# Designing a minibinder for a DUF2604 protein

The target is a DUF2604 domain-containing protein from Hyphomicrobiales.

Target sequence: MKKPDKTSPEATAHATGSKNKVTLTIVVNGEPVSVEANLNAPLNTVITKALAESGNVGQPPENWELKDEAGNVLDASKKIGDLGLASGVKLFLSLKAGAAG

Starting binder sequence: SKFSKKEEEKELKLFNKYFDIIFQRFVYYQRKIKQSSGKEMEKLVKDFEKEAEKLIKKISYKDYKEELEDYMRINLRRLRKLVKKKNN

Predicted starting complex, target first:
């Protein structure tokens, strides 16, 4: 199993890096993916990137929701920086109730 | 960047719109590549890149522009892997 996500994007591009970036671990159907996002961007960009990284293209991003470890649904329209999410935080991505492929 | 609150809100709406469009175009090109072969697959990857770049150029706010570029690169990697897998 190769581990390019932990060493490639941040190690090569951002050693001297942007201060407005955060890296989040997004669990999609039990599989973690690493997503780098800009704190000034809305959280829904994380949903879209995580779906891309995990190969999930059957449902549009608006049918998915992000939850924290406590199970609280996060407001995906908010800026990531306004949610207080630290680098390395783990969030859980799943289809909303009633969404069907 | 020296964007006013009103200007940033306008850029955010464009960003959200273009992020959604790039997602939809990725799905389209992924399907087209699955249905094609040979040099046509490589042309389809380049067409996706060109379409995404045209949208990205319309974003002035640096943070959002960089996010779209990153998203485009993620999707390009996915399309190139698909081409490589099909060429095997």
């Amino acid at each position: 199993m190769k581990k390019p996500d932990k060493t490639s994007p941040e190690a090569t591009a951002h050693a001297t890096g942007s201060k407005n970036k955060v890296t989040l671990t997004i669990v999609v159907n039990g599989e973690p993916v690493s997503v780098e996002a800009n704190l000034n961007a809305p959280l829904n960009t994380v949903i879209t990137k995580a779906l891309a990284e995990s190969g999930n293209v059957g449902q549009p991003p608006e049918n998915w929701e992000l939850k924290d470890e406590a199970g609280n649904v996060l407001d995906a329209s908010k800026k990531i920086g306004d949610l207080g999410l630290a680098s390395g935080v783990k969030l859980f991505l799943s289809l909303k109730a009633g969404a069907a492929g | 960047s020296k964007f006013s609150k009103k200007e940033e809100e306008k850029e955010l709406k464009l960003f959200n719109k273009y992020f959604d469009i790039i997602f939809q175009r990725f799905v389209y090109y992924q399907r087209k590549i699955k249905q094609s072969s040979g040099k046509e697959m490589e042309k389809l990857v380049k067409d996706f890149e060109k379409e995404a770049e045209k949208l990205i150029k319309k974003i002035s706010y640096k943070d959002y522009k960089e996010e779209l570029e990153d998203y485009m690169r993620i999707n390009l990697r996915r399309l190139r892997k698909l081409v490589k897998k099909k060429n095997n």

All structures and binding effects described here are predicted by computer, and none has been measured in a laboratory.

## 1. What does valine do in place of Asp70?

Asp70, on helix 3 of the binder, forms a salt bridge with the target's Lys49, and D70V makes it hydrophobic. The mutation is predicted to destabilize the complex. No reliable binding pose emerges, possibly because valine cannot pair with the lysine's charge. The starting design remains the parent, the best so far and the basis for the next mutation.

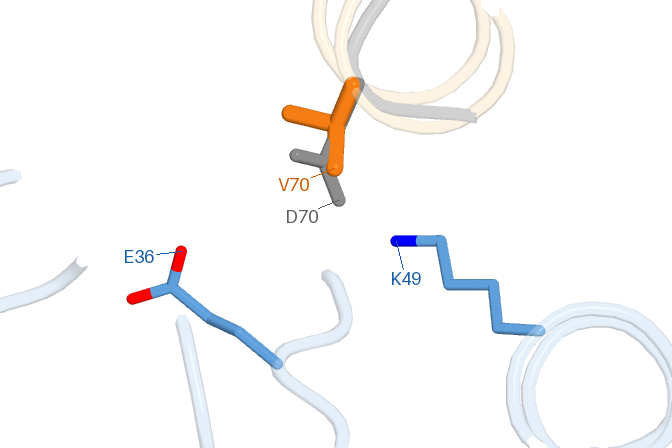
D70V overlaid on the parent's pose near target Glu36 and Lys49, with the old side chain gray, the new one orange and target residues blue. Here and below, any dashes link polar atoms that lie close in one sampled model; the discussion ignores those that don't recur across predictions.

## 2. Does Arg31 matter?

R31S shortens a helix 1 arginine that has no consistent contact with the target. The score is essentially unchanged, and the parent stays. Serine makes no lasting contact either, suggesting that this position contributes little to the interface.

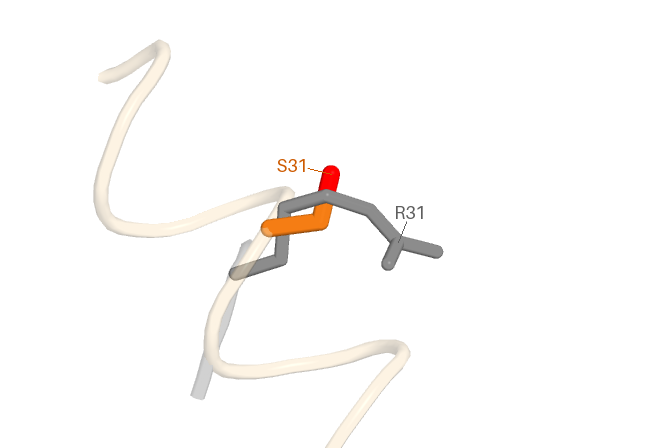
R31S, with no target residue near enough to draw.

## 3. What happens when Arg78 shrinks?

On helix 3, Arg78 only grazes the target's Ala52 and Gly55. Replacing it with serine, R78S, is predicted to stabilize the complex greatly, and this design becomes the parent.

Ser78 has no steady partner, so new contacts do not explain the gain. Perhaps the long, charged arginine was costly to accommodate beside the target's helix and offered little in return.

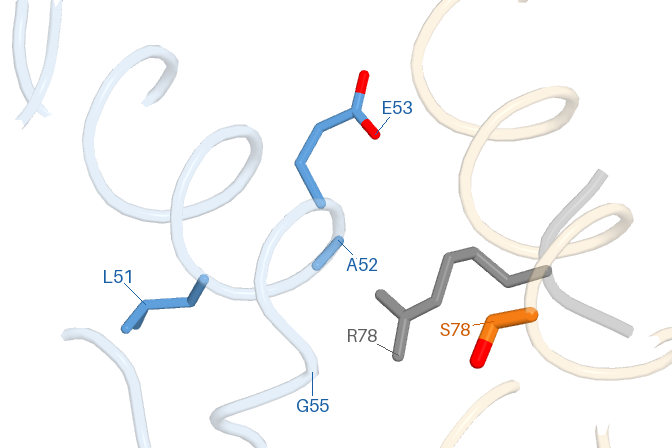
R78S beside target Leu51, Ala52, Glu53 and Gly55.

## 4. How does a negative charge fare at position 78?

S78E replaces that unengaged serine with glutamate. By the score, the design is far inferior, so Ser78 stays. Glu78 merely brushes the target's Ala52. Since long side chains of either charge trail serine, the position seems to prefer something small and neutral.

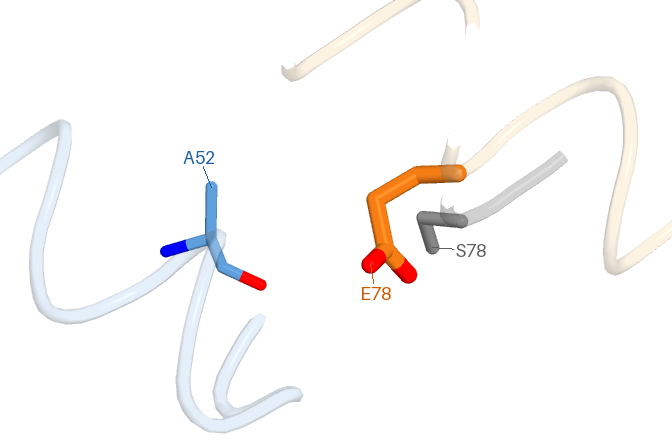
S78E next to target Ala52.

## 5. What does tryptophan do at position 77?

Arg77 on helix 3 makes a salt bridge with the target's Glu53, and R77W puts a large aromatic group in its place. The predicted result is a strongly destabilized complex, and the mutation is dropped.

The binder can no longer be placed with confidence. Either the lost charge pair or the added bulk could be responsible, and this design alone cannot separate them.

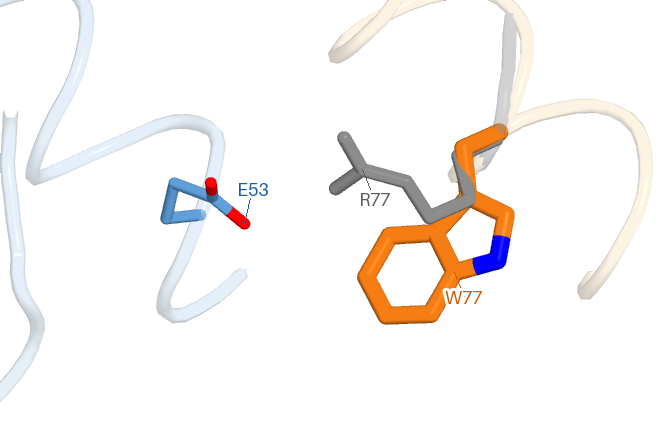
R77W superimposed on the parent's pose, with target Glu53.

## 6. Can serine stand in for Asp63?

D63S alters a helix 3 aspartate that hydrogen-bonds to the target's loop residues Asn20 and Asn40 and rests against its Asn38. The design scores as far inferior and is set aside.

Ser63 holds no steady contact, and the binder's Tyr64 also loses its hydrogen bond to the backbone of target Asn40. Aspartate's carboxylate is a good acceptor for asparagine amides, and serine is probably too short to do the same job.

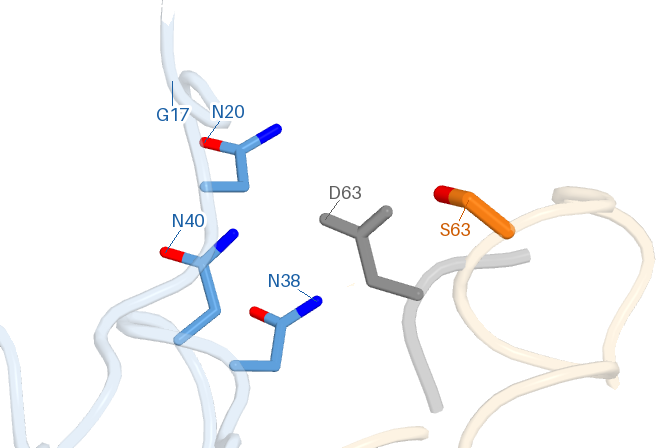
D63S with target Gly17, Asn20, Asn38 and Asn40.

## 7. What if Glu67 becomes histidine?

Glu67, a turn along helix 3, lies against the target's Ala37 and Asn38, hydrogen-bonds to the latter's backbone and forms a salt bridge with target Lys49. E67H is predicted to destabilize the complex severely, so glutamate is retained.

The variant has no dependable pose. A likely reason is that histidine's shorter, stiffer side chain cannot reproduce glutamate's polar contacts.

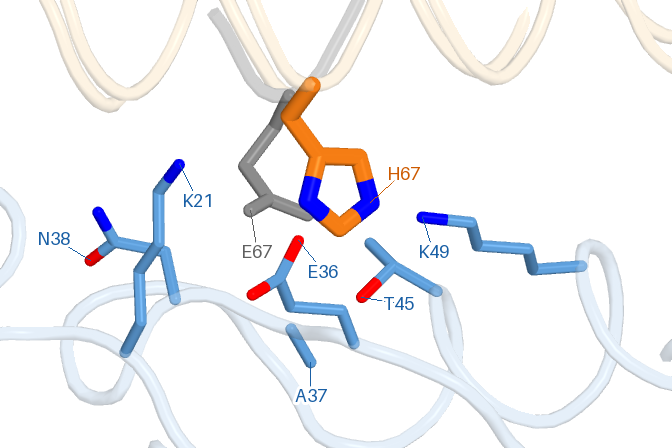
E67H among target Lys21, Glu36, Ala37, Asn38, Thr45 and Lys49.

## 8. How does leucine compare with tyrosine at position 71?

Tyr71 on helix 3 sits against Thr48 in the target's helix. Y71L exchanges its ring for a smaller, branched hydrocarbon. This design is far superior by the score and becomes the parent, carrying both R78S and Y71L.

Leu71 still meets Thr48, while the binder's Phe23 gains contacts with target Thr48 and Ala52. Other contacts disappear, including binder Phe26 with target Val57 and the hydrogen bond from binder Tyr64 to target Asn40. Leucine may let helices 1 and 3 settle more snugly around the target's helix, outweighing those losses.

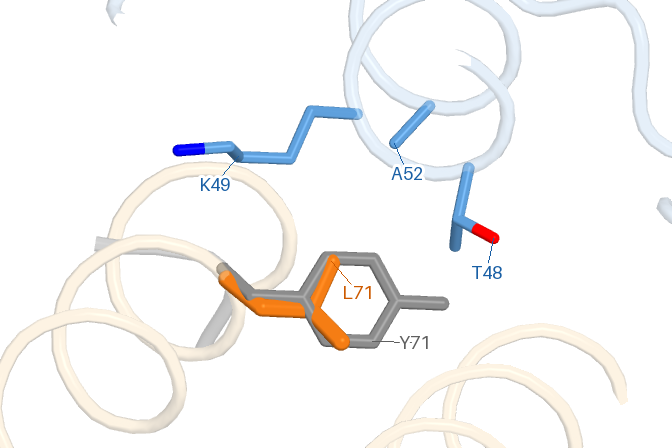
Y71L facing target Thr48, Lys49 and Ala52.

## 9. What about a still smaller residue at position 71?

L71S swaps the leucine touching target Thr48 for a small polar side chain. A large destabilization is predicted, and Leu71 is kept.

Ser71 just skims the target's Lys49, and the binder's Phe23 loses target Ala52, although several contacts seen with tyrosine return. Together, the three residues suggest that this site wants a hydrophobic group of moderate size.

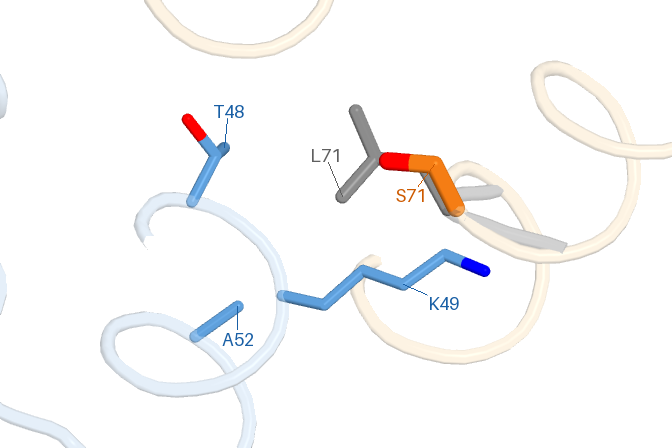
L71S with target Thr48, Lys49 and Ala52.

## 10. Does a larger ring suit position 15?

Phe15 on helix 1 lies against the target's Pro42 and Thr45. Enlarging it with F15W gives a design that is far inferior by the score, so the parent stands.

Trp15 touches the same residues, and some contacts even appear elsewhere, so the contacts do not account for the drop. The larger ring may fit this surface awkwardly.

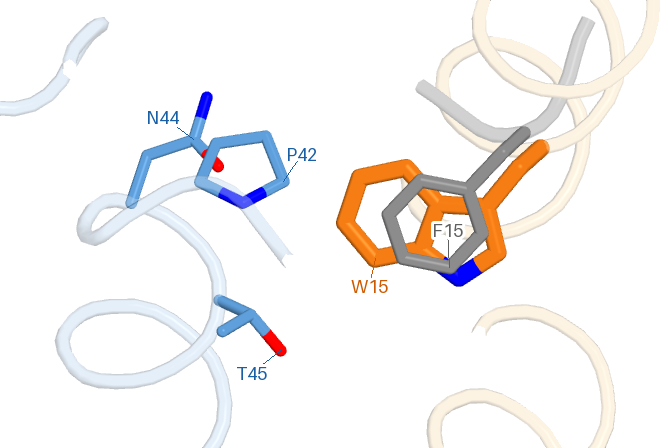
F15W near target Pro42, Asn44 and Thr45.

## 11. Does position 67 need its charge?

In the current parent, Glu67 touches the target's Asn38 and pairs with its Lys49. E67Q removes the charge while preserving the shape. Predicted stability hardly changes, and the mutation is not adopted.

Gln67 hydrogen-bonds to Lys49 and contacts target Asn38 and Ala41, while the binder's Glu66 gains a hydrogen bond to Asn38. Set beside the histidine result, this suggests that reach and hydrogen bonding matter more than charge.

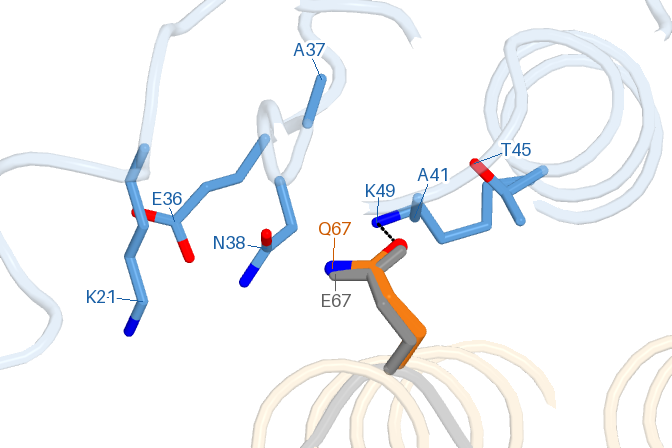
E67Q with nearby target residues, including Asn38, Ala41 and Lys49.

## 12. Does a larger ring suit position 19?

F19W enlarges a helix 1 phenylalanine that covers the target's Thr45, Thr48 and Lys49. The design scores about level with the parent, which is retained. Trp19 keeps those contacts and adds a hydrogen bond to Thr48. There appears to be more room here than at position 15, though filling it brings no clear benefit.

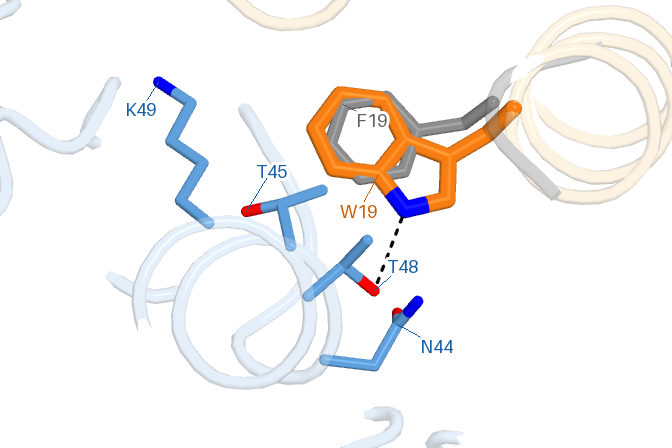
F19W alongside target Asn44, Thr45, Thr48 and Lys49.

## 13. How much does the Arg77 salt bridge contribute?

R77S removes the binder's charge pair with target Glu53, this time without adding bulk. The complex is predicted to be about as stable as before, and Arg77 stays.

Ser77 makes no lasting contact, so the bridge looks dispensable. The earlier tryptophan result, though from a different parent, more likely reflects that residue's bulk or hydrophobicity.

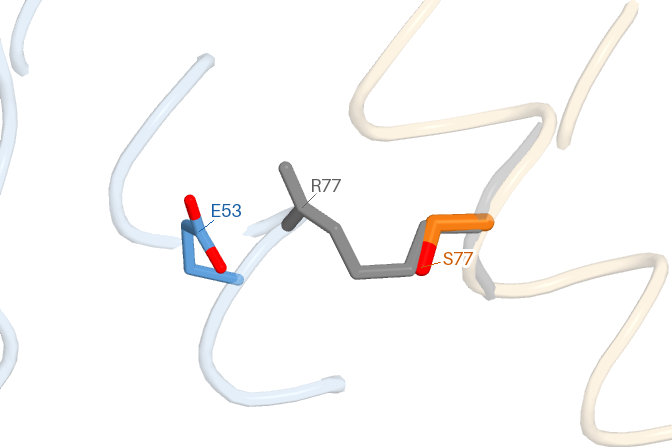
R77S opposite target Glu53.

## 14. What does lysine do at position 77?

R77K keeps a positive charge where arginine pairs with the target's Glu53. The score shows no real difference, leaving the parent in place. Lys77 forms no steady bridge despite its charge, further evidence that this pairing adds little.

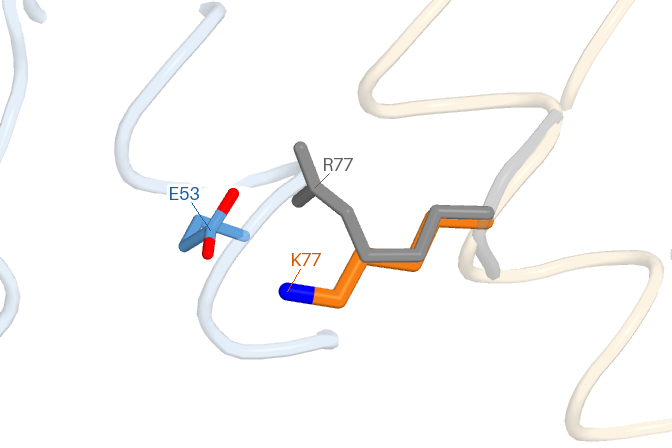
R77K with target Glu53.

## 15. What happens when Ile74 loses a carbon?

Ile74 on helix 3 nestles against the target's Lys49, Ala52 and Glu53. Trimming it with I74V is predicted to destabilize the complex, so isoleucine is kept. Of those partners, Val74 reaches only Ala52. Isoleucine's extra carbon probably lets it also cover the hydrocarbon stems of the charged side chains.

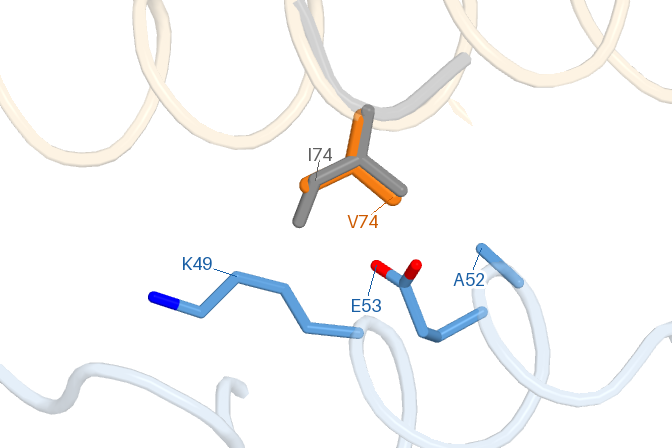
I74V beside target Lys49, Ala52 and Glu53.

## 16. What does a hydroxyl do at position 19?

F19Y adds a hydroxyl to the binder ring that rests on target Thr45, Thr48 and Lys49. The design is neither clearly superior nor inferior by the score, and Phe19 remains.

Tyr19 stays against both threonines and hydrogen-bonds to the backbone of Thr45, but loses Lys49. As with tryptophan, the new bond may only repay the cost of taking a polar group out of water.

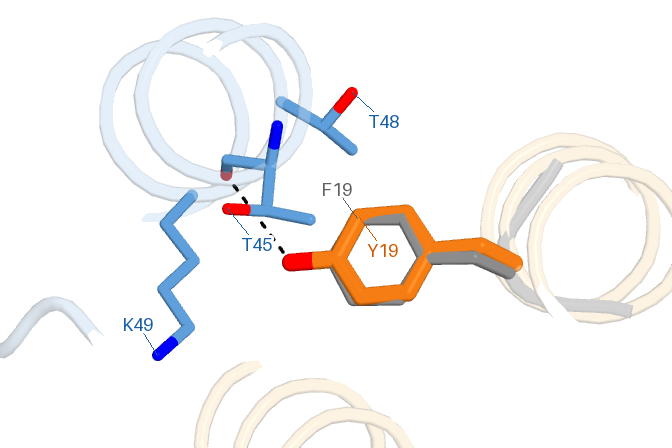
F19Y near target Thr45, Thr48 and Lys49.

## 17. What if Ile22 becomes lysine?

Ile22 on helix 1 has no regular contact with the target, and I22K places a charge there. The design is inferior by the score and is not kept.

Lys22 does not engage the target either, although binder Phe23 now touches target Leu51 and binder Phe26 touches target Ala52. Those gains do not explain the decline. Isoleucine may help support the binder's own fold.

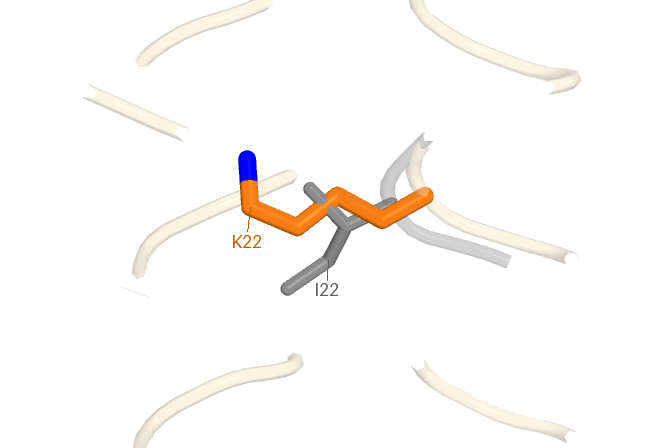
I22K, with no target residue close enough to show.

## 18. How does tryptophan fare at position 30?

Gln30 on helix 1 makes only glancing contact with Val57 in a target loop. With Q30W, predicted stability is roughly unchanged, and the parent stays.

Trp30 now leans on Val57, and the binder's Phe26 gains target Ala52 and Val57. However, binder Phe15 loses target Pro42, and binder Phe23 loses Val57. The gains and losses plausibly cancel.

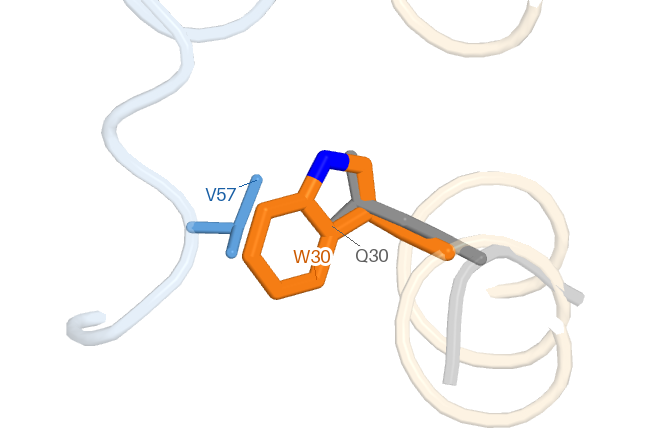
Q30W next to target Val57.

## 19. Does Tyr64 matter?

Tyr64 on helix 3 only lightly touches the target's Asn40 and Ala41, and Y64S removes its ring. The mutation is predicted to destabilize the complex greatly and is discarded.

No trustworthy pose remains. Such faint contacts hardly explain so large an effect, so the ring may instead brace the binder's helices or position neighboring Asp63.

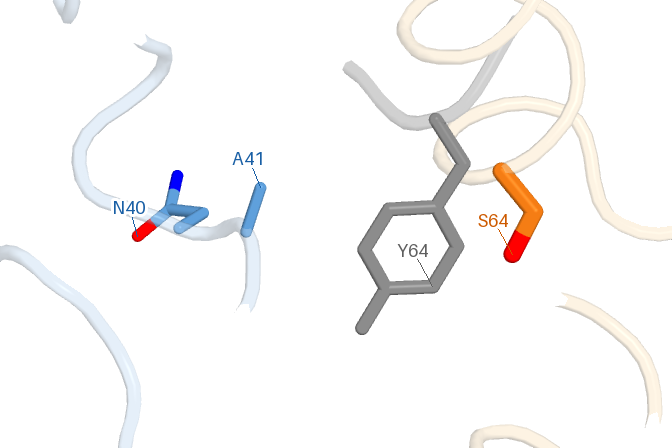
Y64S beside target Asn40 and Ala41.

## What this target wants from a binder

The best design carries R78S and Y71L. It is far superior to the start by the score, and its interface is predicted with confidence.

Final binder sequence: SKFSKKEEEKELKLFNKYFDIIFQRFVYYQRKIKQSSGKEMEKLVKDFEKEAEKLIKKISYKDYKEELEDLMRINLRSLRKLVKKKNN

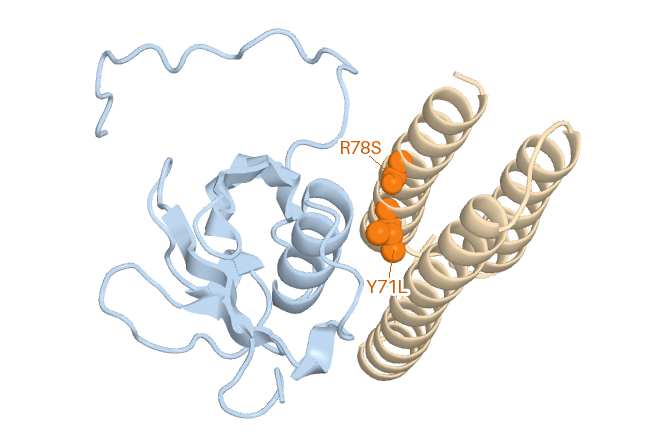
The final complex, with the target pale blue, the binder pale orange and side chains that differ from the start as orange spheres.

The predictions favor well-fitted hydrophobic side chains along the target surface from Pro42 to Val57. Binder helix 1 supplies Leu12, Phe15, Phe19, Phe23 and Val27, and helix 3 supplies Leu71 and Ile74. Size matters: position 15 prefers phenylalanine to tryptophan, 71 prefers leucine to tyrosine or serine, and 74 prefers isoleucine to valine. Position 19 accepts phenylalanine, tyrosine or tryptophan.

Beside this patch, the predictions favor polar groups with the appropriate reach. The binder's Asp63 engages target Asn20, Asn38 and Asn40, while the target's Lys49 is met by binder Asp70 and by glutamate or glutamine at 67. The salt bridge from binder position 77 appears optional, and position 78 does best with small, neutral serine.

The changes to avoid in the binder, by these predictions, also include serine at 63, histidine at 67, valine at 70, tryptophan at 77 and long charged residues at 78. Its Ile22 and Tyr64 are worth keeping too, even though they make little or no contact with the target.